Researcher: The target is a DUF3343 domain-containing protein from Brachyspira, possibly just one domain of it: MIKIINKGLKRFYMIEKNEKRLIITFNTTTDVLRAEKVFKENNILGKIISIPSEISAGCGLTWESKIELREVLIKILKENNIEYDNIYEINK

The starting nanobody, numbered sequentially along its chain, is: DVQLVESGGGLVQPGGSLRLSCAASESIVSTYSMAWYRQGPGEQRELVAVILSGGSIWYADSVKGRFTISRDNAKNMVYLLMSNLRPEDTAVYYCNRLLGEPWGQGTQVTVSS

Folding the sequences together gives this model.
């Protein structure tokens, strides 16, 4: 069953999708890059993005991933002595 | 096609112990971070324990010190040893890759006097 845009399967996927995203801000670019490295070493799904306008009008890099990872990512950061600034949840 | 089969649940008295097992149809246990989740009556599924692909382990505060996650990569098995069980641990327990789909049927754990 590949991407059958048949109404049944496609409708099933789309109706159940409700996405909140986790955003972690950092004090320095070095910290976000260190965080990305350890997250990737642990096969954590996510990516670095520019800070969303909902959070700040300024520039900066943040980590984005699924909301369910909140506690796990905090543990990874603490174990690796990587300080973060704040954690936000935003709707997409 | 990945299949996940949870087992080892049952009825147990408070203070008791159970060992849950999760059999995976492919070698995903060695490749991915693996997790146990649980869903109590009328509740959302919540993350209980994670064994990261790098080896580090995370537990939810509600189970820390009482539950132990482990894996056997050669057998494609993940385990959850639950001790000092409490009524609030009553739930259907599921295993999966961290943030993975689809879900197995789960295994019911009931802690009741």
């Amino acid at each position: 069953m590949i991407k059958i845009i048949n109404k049944g399967l496609k409708r099933f996927y789309m109706i159940e999708k409700n996405e909140k995203r986790l955003i972690i801000t950092f004090n320095t670019t070095t910290d976000v890059l260190r965080a990305e490295k350890v997250f990737k070493e642990n096969n954590i799904l996510g990516k670095i993005i520019s800070i969303p306008s909902e959070i700040s009008a300024g520039c900066g890099l943040t980590w984005e991933s699924k909301i369910e990872l909140r506690e796990v990512l905090i543990k990874i950061l603490k174990e690796n002595n990587i300080e973060y600034d704040n954690i936000y949840e935003i709707n997409k | 096609d990945v299949q996940l089969v949870e087992s080892g649940g049952g009825l147990v008295q408070p203070g008791g112990s159970l060992r849950l097992s999760c059999a995976a149809s492919e070698s995903i246990v060695s490749t991915y971070s693996m997790a146990w989740y649980r869903q109590g009556p009328g509740e959302q599924r919540e993350l209980v324990a994670v064994i990261l692909s790098g080896g580090s382990i995370w537990y939810a505060d509600s189970v820390k010190g009482r539950f132990t996650i482990s894996r056997d990569n050669a057998k494609n098995m993940v385990y959850l040893l639950m001790s000092n069980l409490r009524p609030e641990d009553t739930a259907v327990y599921y295993c999966n890759r961290l943030l993975g789909e689809p879900w197995g049927q789960g295994t019911q754990v009931t802690v009741s006097s």

Modeller: All the structures and binding effects we discuss are computed predictions, not measurements.

Researcher: The first mutant is G54W, in the binder's CDR2, where glycine only grazes target N42. What happens?

Modeller: Predicted affinity is essentially unchanged, so the starting nanobody remains the working design. The tryptophan lies against target I76 and E79 and hydrogen-bonds to E79. But the binder shifts, and its CDR3 loses the contacts of L98 with target L69 and of L99 with target K66. The gains and losses may cancel.

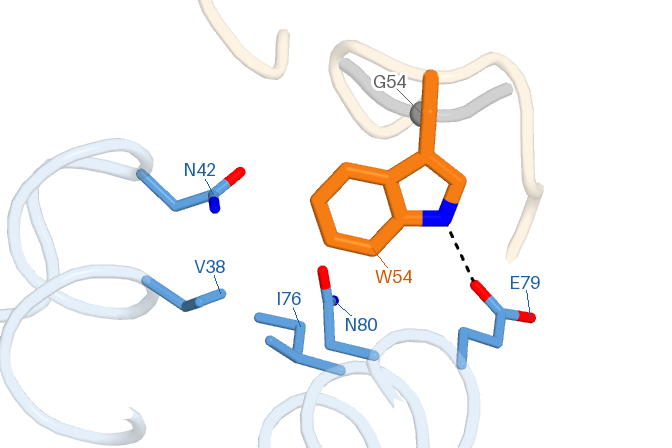
G54W near target N42, I76 and E79, with the old side chain gray, the new one orange and target residues blue. In every panel, a dashed line is a polar contact in that particular model; the text goes by what most predictions agree on, which may be fewer bonds.

Researcher: What about S53D with G54Q? Binder S53 hydrogen-bonds to target N43.

Modeller: The pair gives a predicted loss and is dropped. Its placement is uncertain, so I can't name new contacts. Aspartate might be repelled by target E41, but this mutant cannot separate the two substitutions.

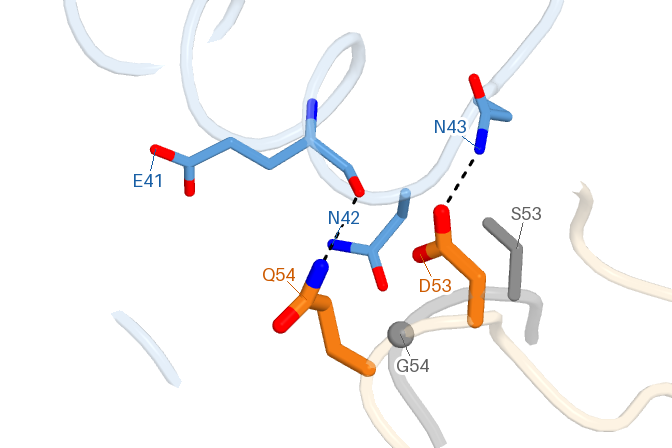
S53D and G54Q with target E41, N42 and N43.

Researcher: W58L changes the CDR2 tryptophan that rests against E71, V72 and K75 on a target helix.

Modeller: That is predicted to impair binding, with no dependable binding geometry. Leucine is still hydrophobic, but probably covers too little of the valine and the aliphatic stems of its charged neighbours. Tryptophan stays.

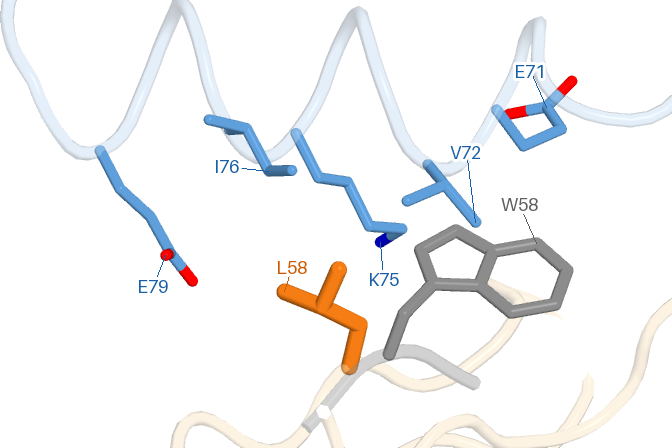
W58L with target E71, V72 and K75.

Researcher: In CDR3, L98 touches target L69. How does L98Y fare?

Modeller: Predicted affinity falls sharply, and the model cannot place the binder reliably. A rigid ring with a polar tip may fit poorly where two leucines met, so L98 is retained.

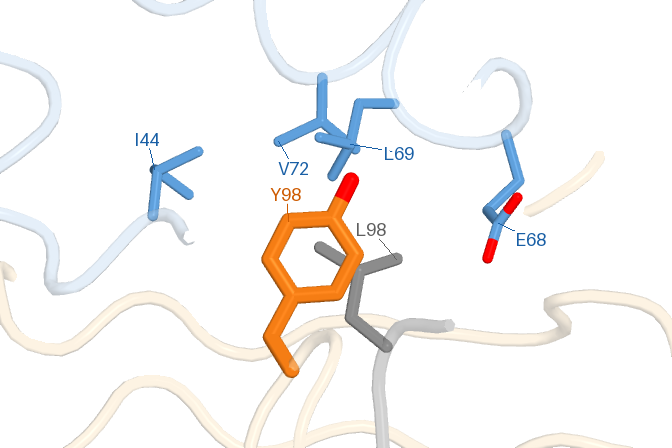
L98Y with target I44, E68, L69 and V72.

Researcher: And L52H? That CDR2 leucine contacts target N42 and I76.

Modeller: It brings a large predicted loss, with the pose in doubt, and is set aside. Leucine bridges two parts of the target here, and a flat, polar imidazole is probably a poor partner for the isoleucine.

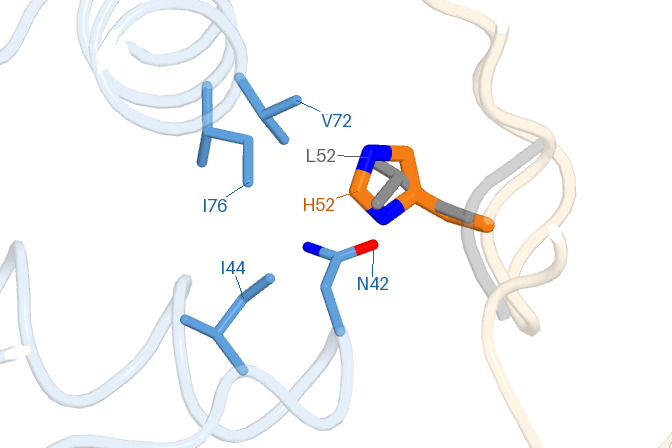
L52H with target N42, I44, V72 and I76.

Researcher: Take S53G with S56Y. These CDR2 serines hydrogen-bond to target N43 and E79, respectively.

Modeller: Predicted affinity falls, so both serines stay. Glycine could loosen the loop, or the tyrosine ring could fit awkwardly against the target helix. Without a trustworthy structure or either substitution alone, I can't choose.

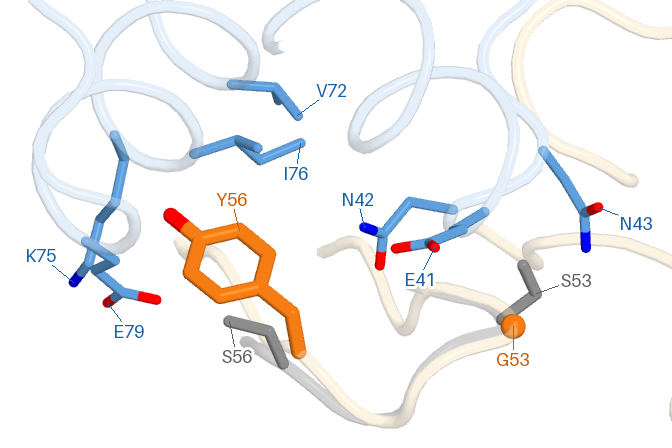
S53G and S56Y with target N42, N43, K75 and E79.

Researcher: What does S56P do to that serine facing target E79?

Modeller: It is predicted to impair binding severely and is discarded. No clear pose emerges. Beyond removing the hydroxyl, proline restricts the backbone and lacks an amide hydrogen, so it may distort CDR2.

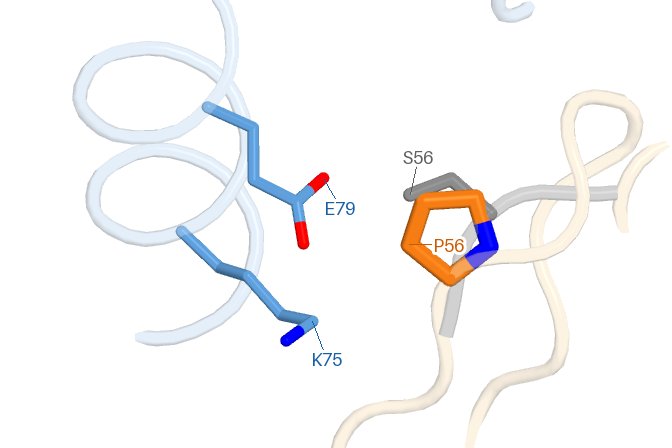
S56P with target K75 and E79.

Researcher: Suppose S56R replaces the same serine, together with I57F. Binder I57 hydrogen-bonds to target K75 through its backbone.

Modeller: The predicted loss is large, and neither is kept. Arginine could in principle pair with target E79, but the complex is too uncertain to show that. Repulsion from target K75 or a loop disturbed by phenylalanine could each contribute.

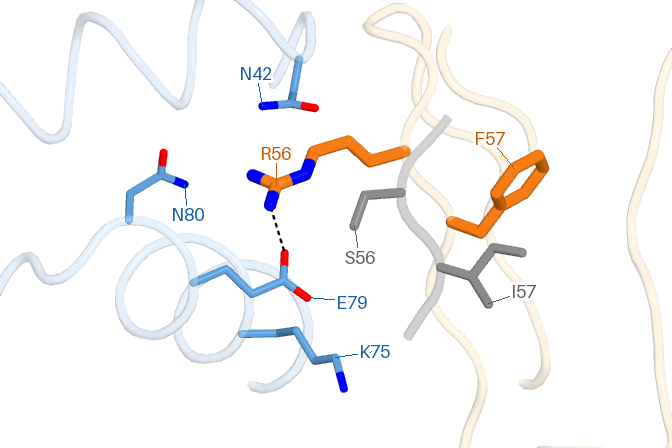
S56R and I57F with target K75 and E79.

Researcher: How about S56Q and I57V, at those same contacts with target E79 and K75?

Modeller: Predicted affinity drops steeply, leaving the working design as it is. Glutamine can still hydrogen-bond and valine is just one carbon shorter than isoleucine, so these look mild. With no reliable pose, the contacts don't explain the result.

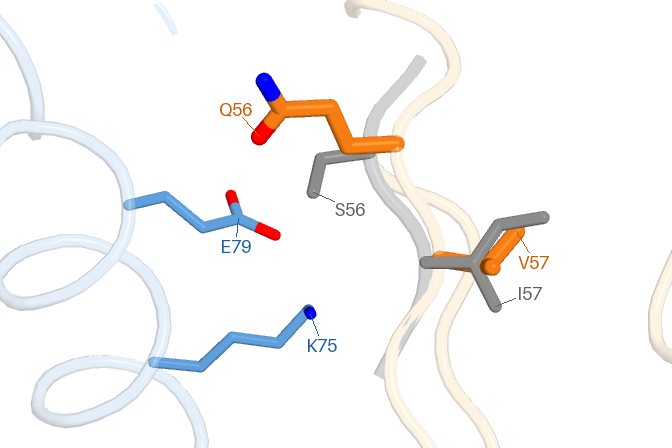
S56Q and I57V with target K75 and E79.

Researcher: What about G54Q alone, replacing the glycine that brushes target N42?

Modeller: It yields a large predicted gain and becomes the working design. Glutamine lies against target E41 and N42, hydrogen-bonding to the backbone of E41 and, through its own backbone, to N42. Its reach and neutral amide seem to suit this polar helix end. This also points to S53D as the cause of the earlier pair's predicted loss.

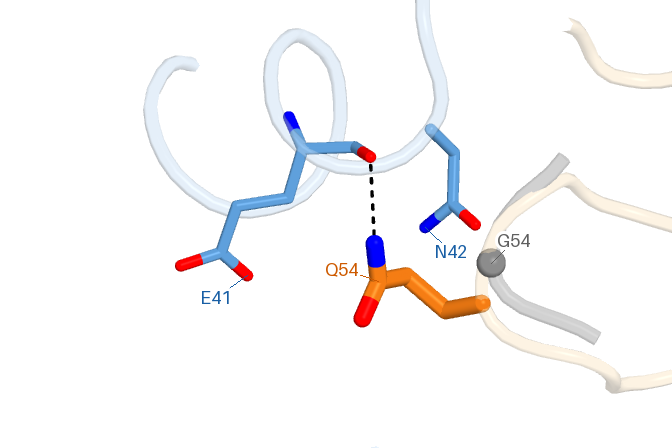
G54Q with target E41 and N42.

Researcher: On that background, consider T31Y with W58Q. T31, in CDR1, makes only glancing contact with target N43, while W58 covers target E71, V72 and K75.

Modeller: Together they are predicted to impair binding greatly, and are left behind. The binder's position is unresolved. Losing the broad indole is a plausible cause, given W58L, though the tyrosine's share is unknown.

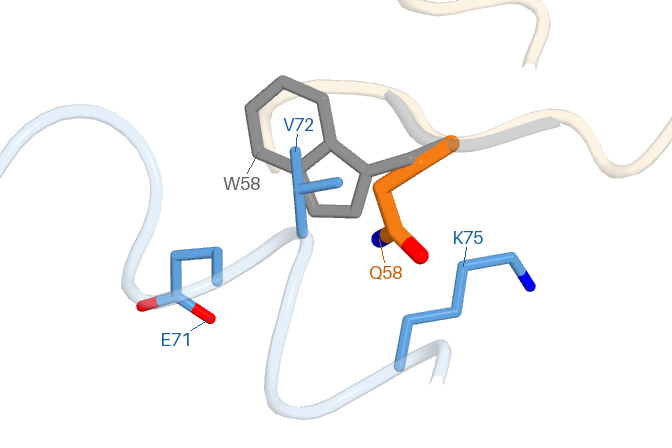
W58Q with target E71, V72 and K75.

Researcher: Next come S33D and L52I. S33, in CDR1, hydrogen-bonds to the backbone of target N42, and L52 meets target N42 and I76.

Modeller: Predicted affinity falls a long way, with no convincing pose, so neither is adopted. Charged aspartate cannot donate a hydrogen bond as serine does, and isoleucine branches closer to the backbone than leucine. Either could upset the fit around target N42.

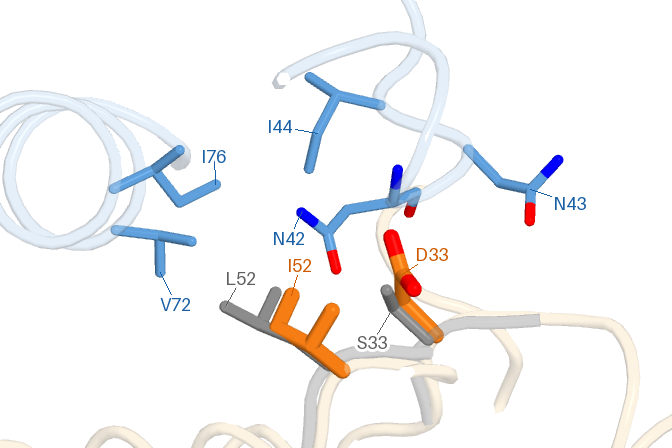
S33D and L52I with target N42, N43 and I76.

Researcher: S33Y puts a different hydroxyl in place of the one bonded to the target's N42 backbone. What is the result?

Modeller: A large predicted loss, and serine stays. The geometry is uncertain, but tyrosine carries its hydroxyl much farther out, on a bulky ring. A close approach to the target backbone probably calls for a small side chain.

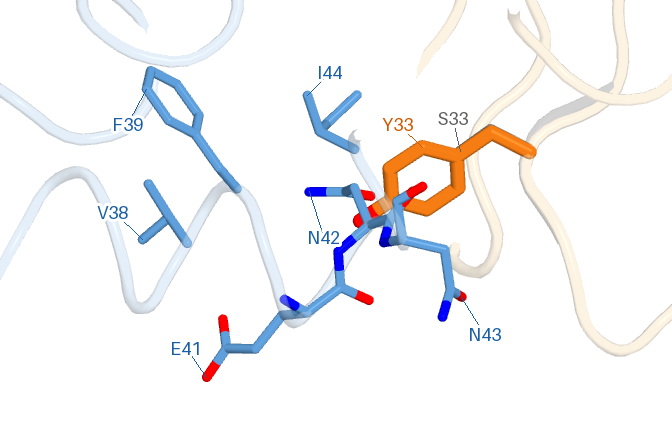
S33Y with target E41, N42, N43 and I44.

Researcher: What of S53I with G100M? In the working design, S53 hydrogen-bonds to the backbone of target E41 and touches target N42. G100, in CDR3, has no consistent contact.

Modeller: Predicted affinity rises, and both enter the working design. I53 rests against target N42, while M100 reaches target N43 and L45. Binder Q54 gives up its contacts with target E41 and its packing against N42. Added nonpolar surface may outweigh that, particularly where methionine meets leucine, but neither substitution can be credited alone.

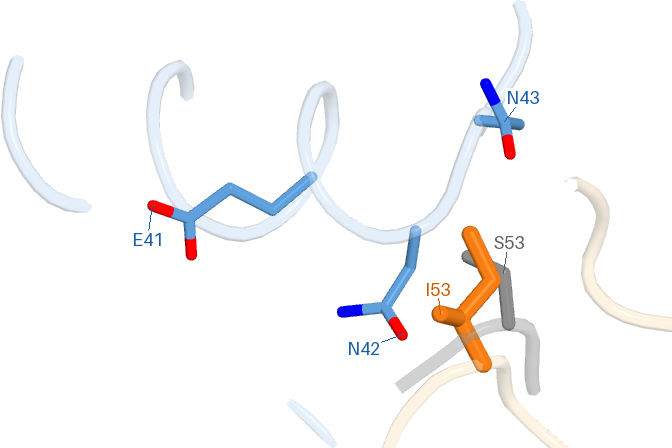
S53I with target E41, N42 and N43.

Researcher: Does L98Y behave differently in this design, where the leucine still touches target L69?

Modeller: No, it is again predicted to impair binding severely, without a settled pose, and is not carried forward. The same outcome in two backgrounds suggests that this spot prefers a compact aliphatic side chain.

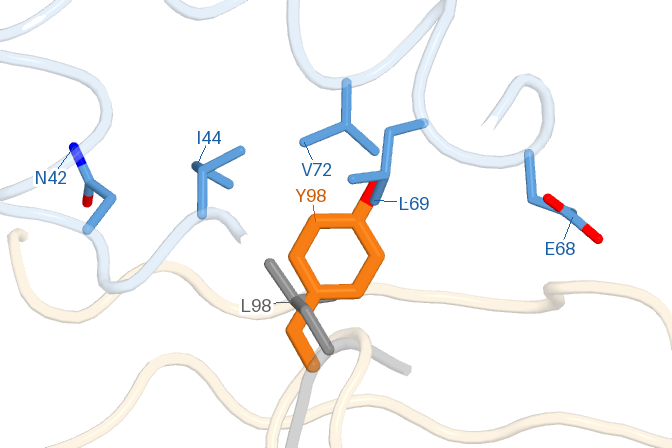
L98Y with target I44, E68, L69 and V72.

Researcher: And S33Y with L52N? Both original residues meet target N42, and the leucine also meets target I76.

Modeller: The predicted loss is large, so the working design stands. I have no reliable contacts to describe. S33Y alone already had such an effect in an earlier background, so the cost of a polar asparagine beside target I76 remains unknown.

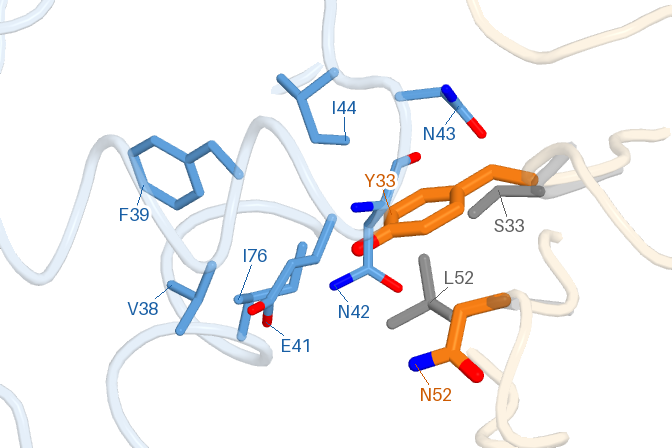
S33Y and L52N with target N42, N43 and I76.

Researcher: L52I with S56A alters the leucine against target N42 and I76 and the serine bonded to target E79.

Modeller: Predicted affinity falls heavily, the docking is ambiguous, and both are dropped. Alanine offers neither a hydrogen bond nor much surface. L52I has now appeared in two large predicted losses, which hints that leucine's shape matters, though it always has a companion.

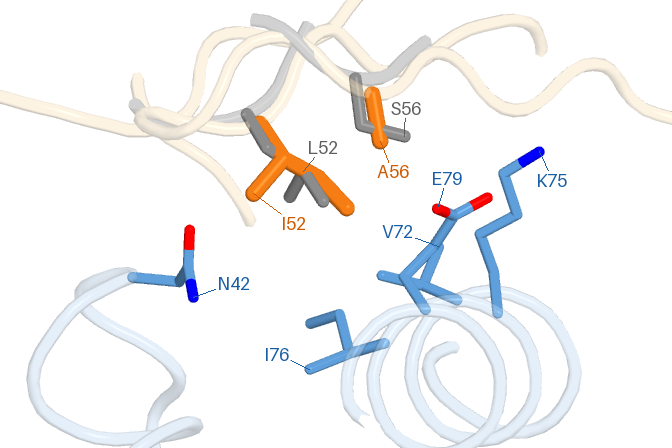
L52I and S56A with target N42, I76 and E79.

Researcher: Then there is S56M with L99A. S56 hydrogen-bonds to target E79, and L99, in CDR3, lies against target K66 and L69.

Modeller: This mutant is predicted to improve binding and becomes the working design. M56 stretches across target K75, I76 and E79. A99 still touches target L69, and its backbone hydrogen-bonds to target K66. Binder Y37, in the framework, now touches and hydrogen-bonds to target E68, and the backbone of binder T31 bonds to target N43. Meanwhile, binder I57 loses its bond to target K75, and binder M100 leaves target N43.

Flexible, nonpolar methionine may follow the helix surface well enough to replace serine's bond, and alanine may let the binder settle closer. Their separate contributions are unknown.

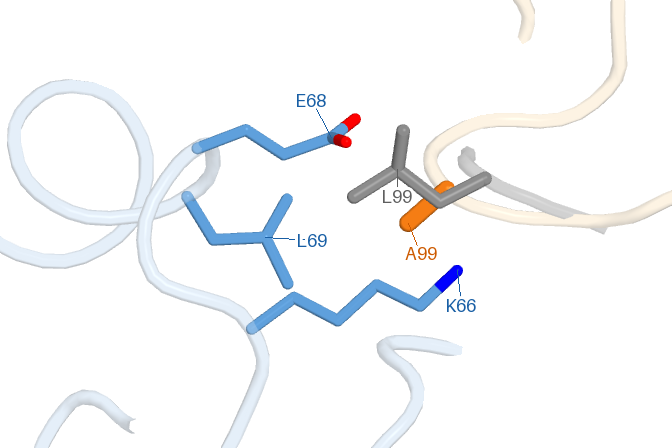
L99A with target K66, E68 and L69.

Researcher: What about Y32P with I53L? Y32, in CDR1, lies against target N43. I53 touches target N42 and N43, and its backbone hydrogen-bonds to N42.

Modeller: That gives a predicted loss and is not kept. Proline scarcely reaches target N43, and leucine retains only the packing against target N42. Binder T31 loses its backbone bond to target N43, and binder Q54 loses the hydrogen bonds it makes to target E41 and N42 in the working design. Either substitution may displace the loops that share this polar network.

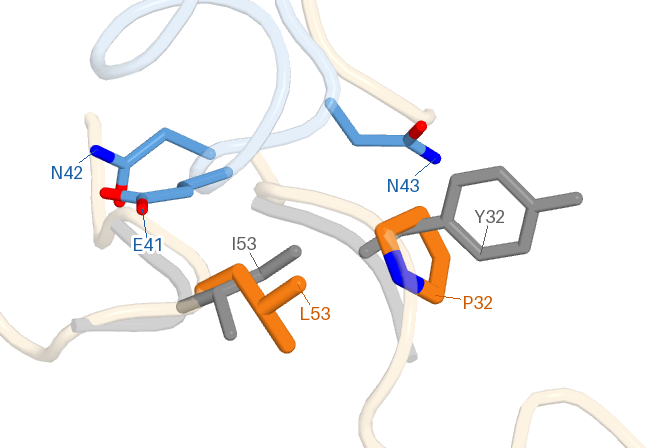
Y32P and I53L with target E41, N42 and N43.

Researcher: Which design comes out best overall?

Modeller: The one carrying S53I, G54Q, S56M, L99A and G100M. It shows a large predicted gain over the start, with a confidently modelled interface. Its sequence is: DVQLVESGGGLVQPGGSLRLSCAASESIVSTYSMAWYRQGPGEQRELVAVILIQGMIWYADSVKGRFTISRDNAKNMVYLLMSNLRPEDTAVYYCNRLAMEPWGQGTQVTVSS

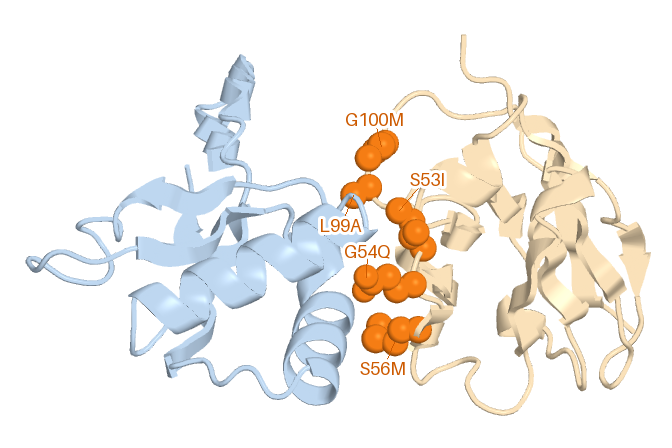
The final complex, with the target pale blue, the binder pale orange and side chains that differ from the start as orange spheres.

Researcher: So what does this target want from a binder?

Modeller: The predictions favor hydrogen bonding around target E41, N42 and N43. Binder position 33 suits a small serine, and 54 a neutral glutamine, the only substitution to give a predicted gain by itself. Binder Y32 and I53 add packing there, and the backbones of T31 and I53 add hydrogen bonds.

Along the target helix from E68 to E79, they favor well-fitted nonpolar side chains. The binder's broad W58 covers target E71, V72 and K75, its L52 meets target I76, its V50 meets target V72, and its L98 meets target L69. Binder Y37 supplies a hydrogen bond to target E68. Methionine at binder 56, a small alanine at 99 and methionine at 100, against target L45, also fit, although each arrives as part of a pair.

The predictions argue against tyrosine at binder 33 or 98, histidine at 52, proline at 56 and shrinking W58. From combined substitutions, they also caution against aspartate at 33 or 53 and isoleucine at 52. Extra bulk is favored only where the binder's other contacts largely survive it.